# Tuning a nanobody against a HIRAN domain protein

The target is a HIRAN domain-containing protein from Pseudomonadota.

Target sequence, possibly one domain of the protein: MEVEIFGPGLFAVQVVGESRRQGVLAAAAARGGEVSAVLRPEDDNPHDPNAVRVEIEGQLCGYLPRDTARLYRGNLAAAGDARLVVRCRARIAGGFLRPDGARAYYGLKLDLPPMVEE

Starting nanobody, numbered sequentially along the chain: QVQLQESGGGLVQPGSSLRLSCAASGFTFSDYTMHWVRQAPGKGPEWVSSISSDSSTINYATSVKGRFSISRDNPSKTLYLQMNSLRPEDSAVYYCAREISPKPNPNWPILTYRGQGTQVTVSS

Computed backbone of the complex, before any changes:
Amino acid sequence: MEVEIFGPGLFAVQVVGESRRQGVLAAAAARGGEVSAVLRPEDDNPHDPNAVRVEIEGQLCGYLPRDTARLYRGNLAAAGDARLVVRCRARIAGGFLRPDGARAYYGLKLDLPPMVEE
Amino acid sequence: QVQLQESGGGLVQPGSSLRLSCAASGFTFSDYTMHWVRQAPGKGPEWVSSISSDSSTINYATSVKGRFSISRDNPSKTLYLQMNSLRPEDSAVYYCAREISPKPNPNWPILTYRGQGTQVTVSS
Repeated sequence: MEVEIFGPGLFAVQVVGESRRQGVLAAAAARGGEVSAVLRPEDDNPHDPNAVRVEIEGQLCGYLPRDTARLYRGNLAAAGDARLVVRCRARIAGGFLRPDGARAYYGLKLDLPPMVEE
Repeated sequence: QVQLQESGGGLVQPGSSLRLSCAASGFTFSDYTMHWVRQAPGKGPEWVSSISSDSSTINYATSVKGRFSISRDNPSKTLYLQMNSLRPEDSAVYYCAREISPKPNPNWPILTYRGQGTQVTVSS
């Protein structure tokens, strides 16, 4: 079940691992740069049982940072269920052309509520 | 089944007032925190306001504080948004929404269910 969550409009949460997903991010940037992101817990991740996938239009774009994922899962558990699939607002960042013609990587920022230790 | 239906939108001039209504059915309305969310063309949804089940806790987005007033009537299962001093930037489709659980976490509200929305257009 997908639900919605709203942050304070700061888009302060950086997604990691997006360097391998530049095509999806570039396409979203071309459409105006704000998208809906889906946060899907990945309980069977062998490296981090708290891992949270970040998806745009059903495609993996990266993960929450390790410490952020831990706090996110704890706060989600306190609010309802740690396994909820959550939709939130996201913005594309970066991707500008440098003077030498190389393009900076695109990044993704999420708008989530403040996270606290549970 | 949970149903929410918004009404009361319209085309108005800047400075006008409108009162939106949201009729709820299919759940125990008096148990849940309720919210208003709005979405302007080409933008993502924006949280506007919330009201606890007994109306004791009310919150507003900074952009509407002092101009909008949320209220509810639990016997009639109706949520309201009184919008005063409307500005062009308030133009949006307005949705009412329910929190996922009757015991909300006010720091981490998770929203589910919303209606089809009611259009508010503020222009000269």

Nothing here is measured in a lab: the structures are predictions, and each effect is judged from the modelled interface.

## 1. Positions 108 and 111

The first variant makes two swaps in the binder's CDR3 loop: W to I at position 108 and L to I at position 111. W108 rests against target I5, Y72, N75, L76, P113 and M115 and hydrogen-bonds to the P114 backbone. L111 pairs backbones with target E4 and touches F6.

Computed binding goes down, so the starting design remains the current lead. I111 keeps the leucine's contacts, but I108 loses target P113, P114 and M115. The missing tryptophan ring is the likelier cause, though the swaps are not tested apart.

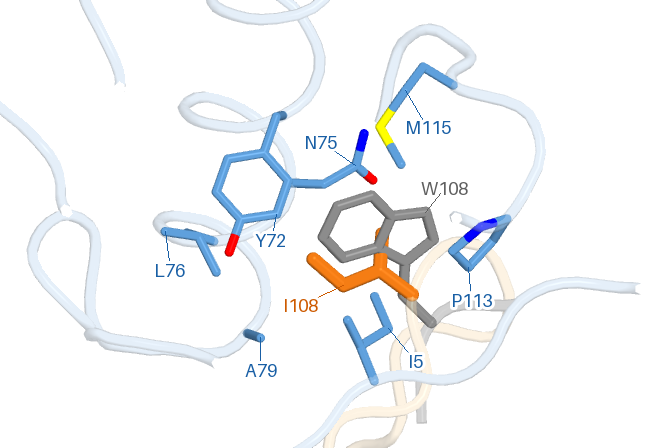
W to I at position 108 (old side chain gray, new orange), with target residues including I5, N75 and P113 in blue. Each close-up shows one of several predicted models, with close polar atoms joined by dashes; only those that persist from model to model count as bonds in the text.

## 2. Positions 105 and 107

Next come N to T at position 105 and N to Y at position 107. Binder N105 only grazes target A78 and A79, as N107 does P113.

Predicted binding is much weaker. T105 meets target N75 and A79, and Y107 reaches L71 and N75, but binder W108 loses its hydrogen bond to target P114. The new contacts may come at the cost of how the loop sits.

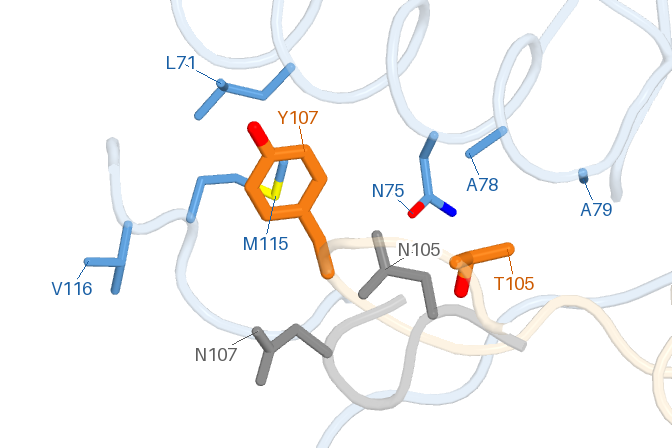
N to T at position 105 and N to Y at position 107 near target L71, N75 and A79, with the old binder overlaid on the new pose.

## 3. Position 109

This variant swaps P to I at position 109, where the proline brushes target E4 and I5.

Predicted binding is essentially unchanged, and the swap is not kept. Unlike proline, isoleucine has a backbone NH to donate, and I109 forms a backbone hydrogen bond with target F6. Binder I110 loses contact with target A79, perhaps offsetting the gain.

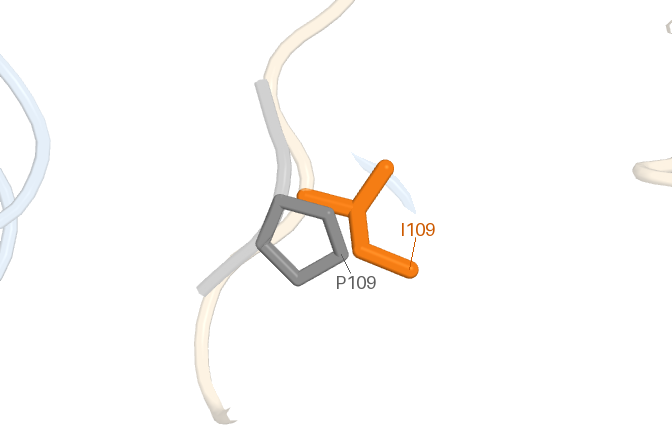
P to I at binder position 109.

## 4. Position 105

Here the swap is N to Y at position 105, replacing the asparagine that skims target A78 and A79.

The variant ranks higher and becomes the current lead. Y105 lies against target N75, A78, A79 and E118, hydrogen-bonding to N75 and E118. Tyrosine seems to suit this spot because its ring covers the helix's small alanines while its hydroxyl can serve polar neighbours.

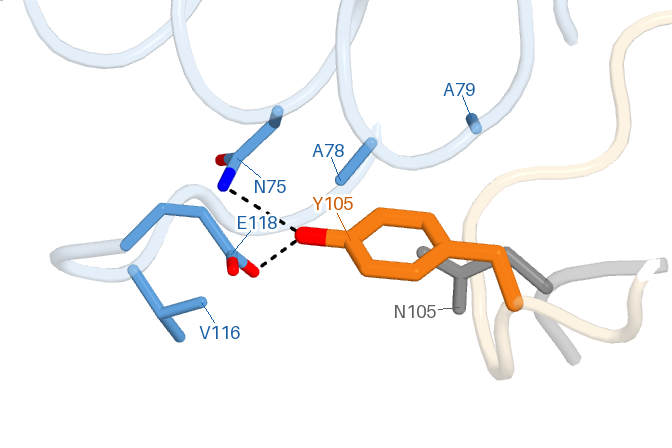
N to Y at position 105, beside target N75, A78, A79 and E118.

## 5. Position 111

The swap L to Q at position 111 changes a residue that touches target F6 and pairs backbones with E4.

Predicted affinity decreases sharply. The model cannot place this variant reliably, so there are no new contacts to interpret. A polar amide may be a poor partner for the target's F6 ring.

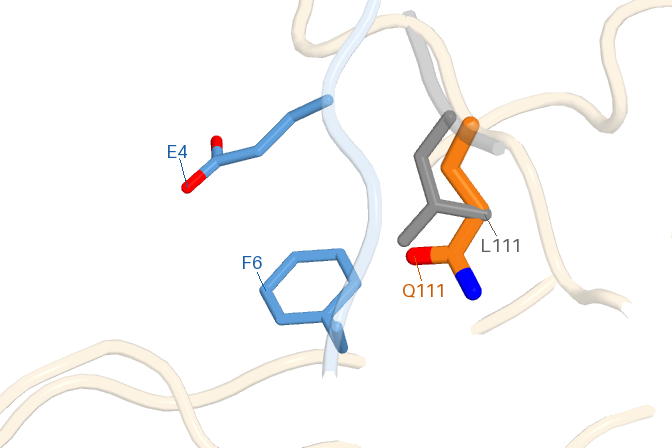
L to Q at position 111, with target E4 and F6.

## 6. Positions 100 and 108

This variant combines I to Y at position 100 with W to Y at position 108. I100 touches target L84, while W108 sits among target I5, Y72, N75, L76, A79 and P113 and bonds to P114.

It ranks far lower than the current lead. Y100 adds target V3, but Y108, despite picking up M115, loses Y72, L76, A79 and the P114 bond. Binder Y105 also lets go of target E118. The contacts cast suspicion on the smaller ring at 108.

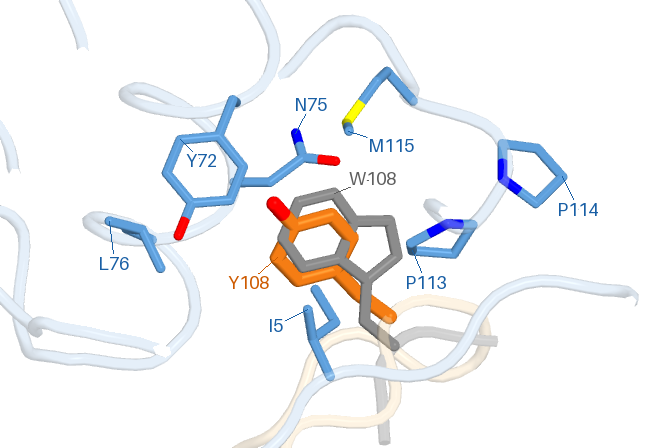
W to Y at position 108, among target I5, N75, P113, P114 and M115.

## 7. Position 110

Now comes I to T at position 110, whose isoleucine contacts target I5 and L84.

Computed binding goes down steeply. T110 instead touches target F6 and hydrogen-bonds to its backbone, while binder P109 and L111 lose their backbone bonds to target F6 and E4. The smaller, polar residue appears to shift this stretch out of alignment.

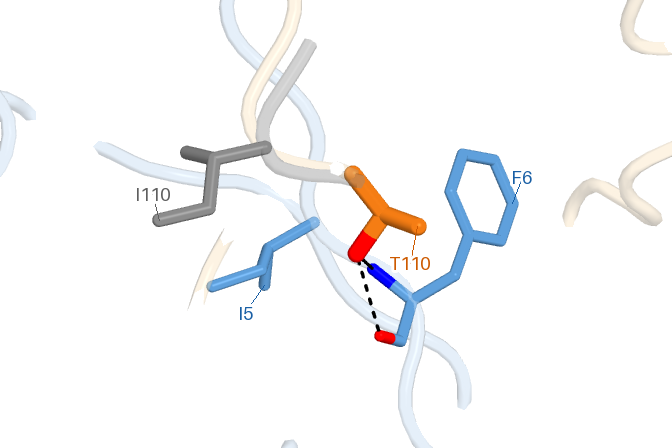
I to T at position 110 near target I5 and F6, with the old binder superimposed on the new pose.

## 8. Position 110

With I to A at position 110, the same side chain against target I5 and L84 becomes a methyl group.

Predicted binding is greatly reduced. A110 hardly reaches target E4 and I5, and the hydrogen bonds from binder Y105 to target N75 and binder P109 to target F6 disappear. Together with the threonine result, this suggests that position 110 needs hydrophobic bulk.

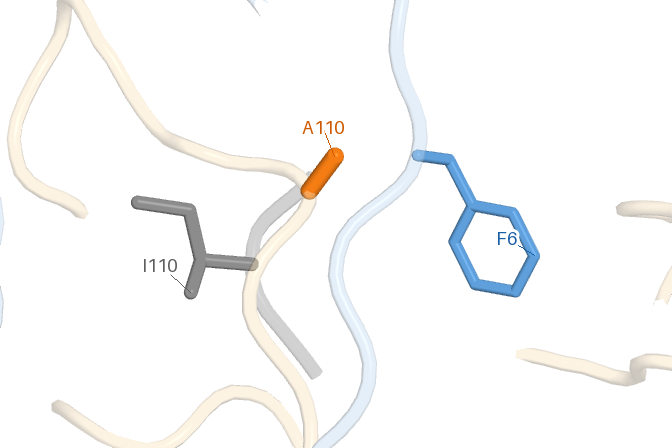
I to A at position 110 near target F6, with the old binder overlaid on the new pose.

## 9. Position 113

This swap is Y to H at position 113, where the tyrosine makes glancing contact with target E2, E4 and F6.

The variant ranks lower. H113 touches target M1, and the backbone bond between binder P109 and target F6 is lost, but binder R114 gains a salt bridge to target E4. These mixed changes offer no clear explanation.

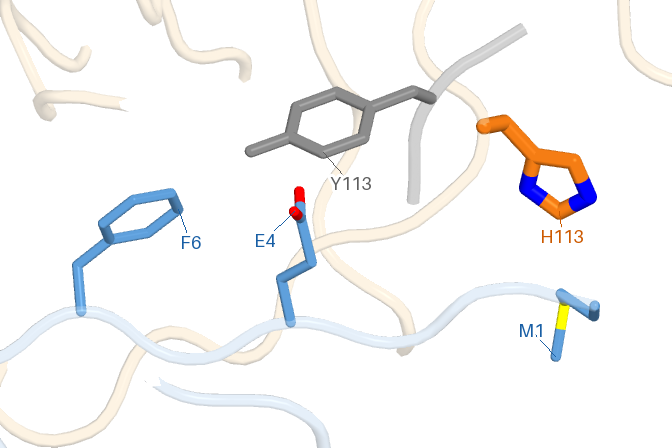
Y to H at position 113, with target M1, E4 and F6.

## 10. Position 100

The swap I to Y at position 100 returns on its own, replacing the isoleucine next to target L84.

Predicted affinity increases, making this the current lead. Y100 keeps target L84 and adds V3, probably covering more hydrophobic surface, and binder R114 forms its salt bridge with target E4. This points to the swap at 108 as the problem in variant 6.

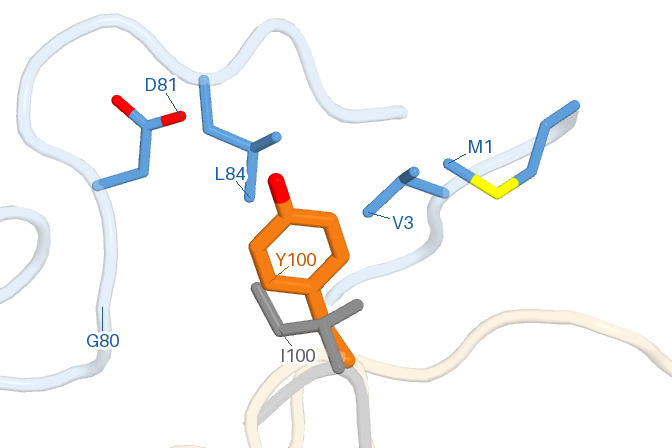
I to Y at position 100, near target M1, V3 and L84.

## 11. Positions 108 and 112

Here W to T at position 108 accompanies T to K at position 112. W108 contacts target I5, Y72, N75, L76 and P113 and bonds to P114. T112 touches target M1 and hydrogen-bonds to the E2 backbone.

Predicted binding is far weaker. T108 retains only target I5 and P113, while K112 trades the E2 bond for contact with V3. Either swap could contribute, though the result fits the earlier replacements of tryptophan.

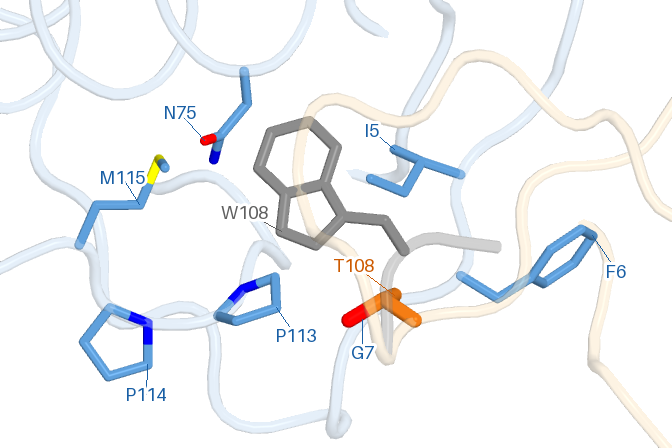
W to T at position 108, with target I5, N75, P113 and P114.

## 12. Position 105

The swap Y to R at position 105 replaces the ring that covers target A78 and A79 and bonds to N75 and E118.

Computed binding goes down. R105 keeps both alanine contacts and forms a salt bridge with target E118, but loses N75, and binder P109 parts from target F6. A charge pair apparently does not make up for tyrosine's broader fit.

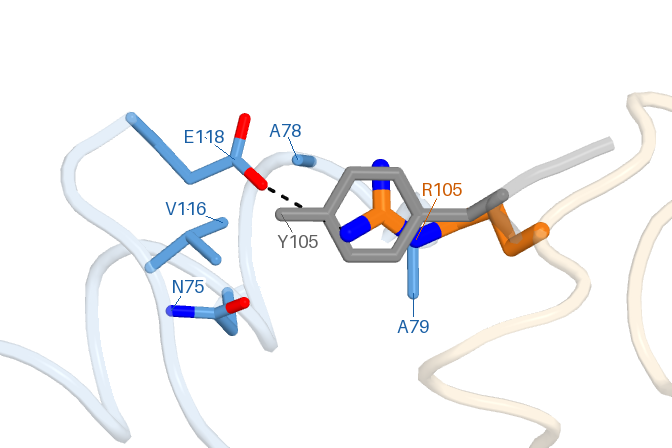
Y to R at position 105, beside target N75, A78, A79 and E118.

## 13. Positions 106 and 109

This variant has P to K at position 106 and P to I at position 109. P106 has no consistent target contact, while P109 touches target F6 and shares a backbone bond with it.

Predicted binding is improved, and both swaps enter the current lead. K106 lies against target V116 and forms a salt bridge with E118. I109 keeps the proline's contacts, though binder W108 loses target Y72 and L76. Since the swap at 109 makes little difference in variant 3, lysine is the likelier contributor, but it is not tested alone.

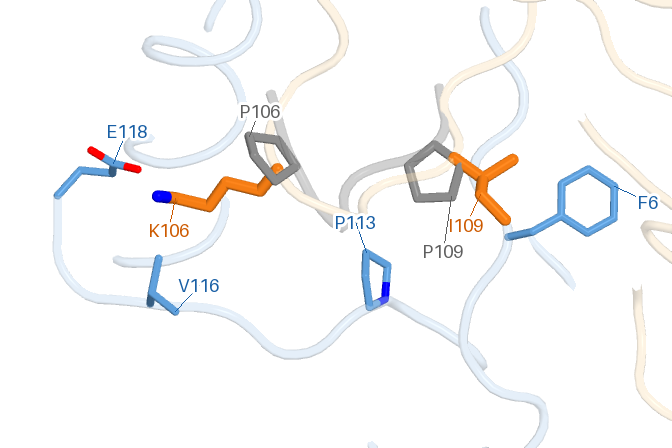
P to K at position 106 and P to I at position 109, with target F6, P113, V116 and E118.

## 14. Positions 105 and 113

Next are Y to H at position 105 and Y to I at position 113. Y105 spans target N75, A78, A79 and E118, and Y113 now touches target M1.

The pair ranks much lower. H105 holds only target A79, I113 just skims E2, and binder K106 loses target V116 and E118. Histidine may be too short to span this site, although the swap at 113 could share the blame.

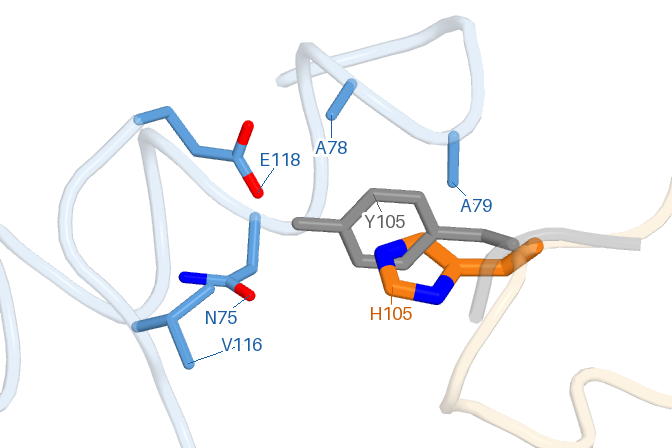
Y to H at position 105, near target N75, A78, A79 and E118.

## 15. Positions 105 and 108

This variant pairs Y to L at position 105 with W to V at position 108. Y105 covers target A78 and A79 and bonds to N75 and E118, while W108 touches target I5, N75 and P113 and bonds to P114.

Predicted affinity decreases greatly. L105 and V108 preserve much of the packing, but all three hydrogen bonds go, as does binder K106's salt bridge to target E118. Hydrophobic contact alone seems insufficient at one or both positions.

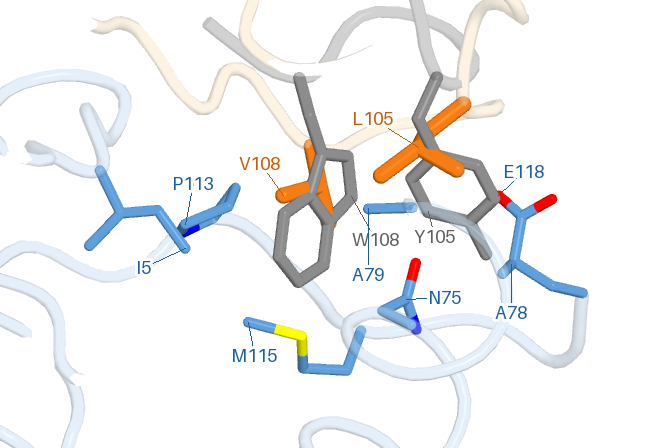
Y to L at position 105 and W to V at position 108, with target I5, N75, A79, P113 and E118.

## What this target wants

The best design is variant 13, which ranks far higher than the start. It carries I to Y at position 100, N to Y at position 105, P to K at position 106 and P to I at position 109.

Final sequence: QVQLQESGGGLVQPGSSLRLSCAASGFTFSDYTMHWVRQAPGKGPEWVSSISSDSSTINYATSVKGRFSISRDNPSKTLYLQMNSLRPEDSAVYYCAREYSPKPYKNWIILTYRGQGTQVTVSS

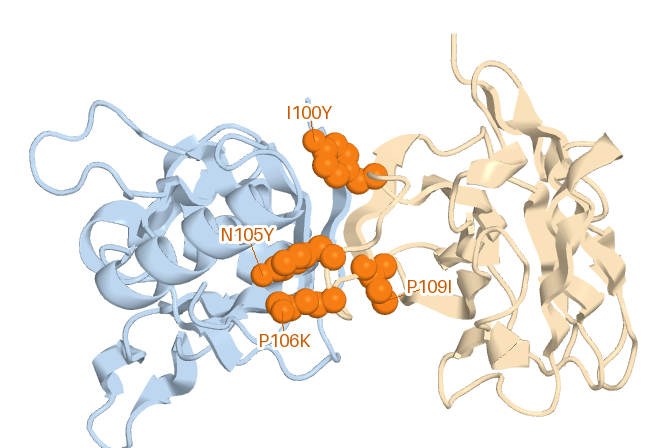
The final complex, with the target pale blue, the binder pale orange and the changed side chains as orange spheres.

The predictions favor a CDR3 that pairs its backbone with the target's strand, through binder positions 109 and 111 to target F6 and E4. Binder L111 and framework residues V37, P45 and W47 surround target F6, while binder R114 pairs with the charge on E4.

Among side chains, they favor tryptophan at 108 to reach from target I5 to the P114 backbone, and a bulky hydrophobic residue at 110 against V3 and I5. Tyrosine suits position 100, over target V3 and L84, and position 105, between N75 and E118. A lysine at 106 probably helps by pairing with target E118.

They disfavor smaller residues at 108 or 110, glutamine at 111, and the tested replacements for Y105 and Y113. New contacts seldom seem to pay when they cost the loop its existing hydrogen bonds.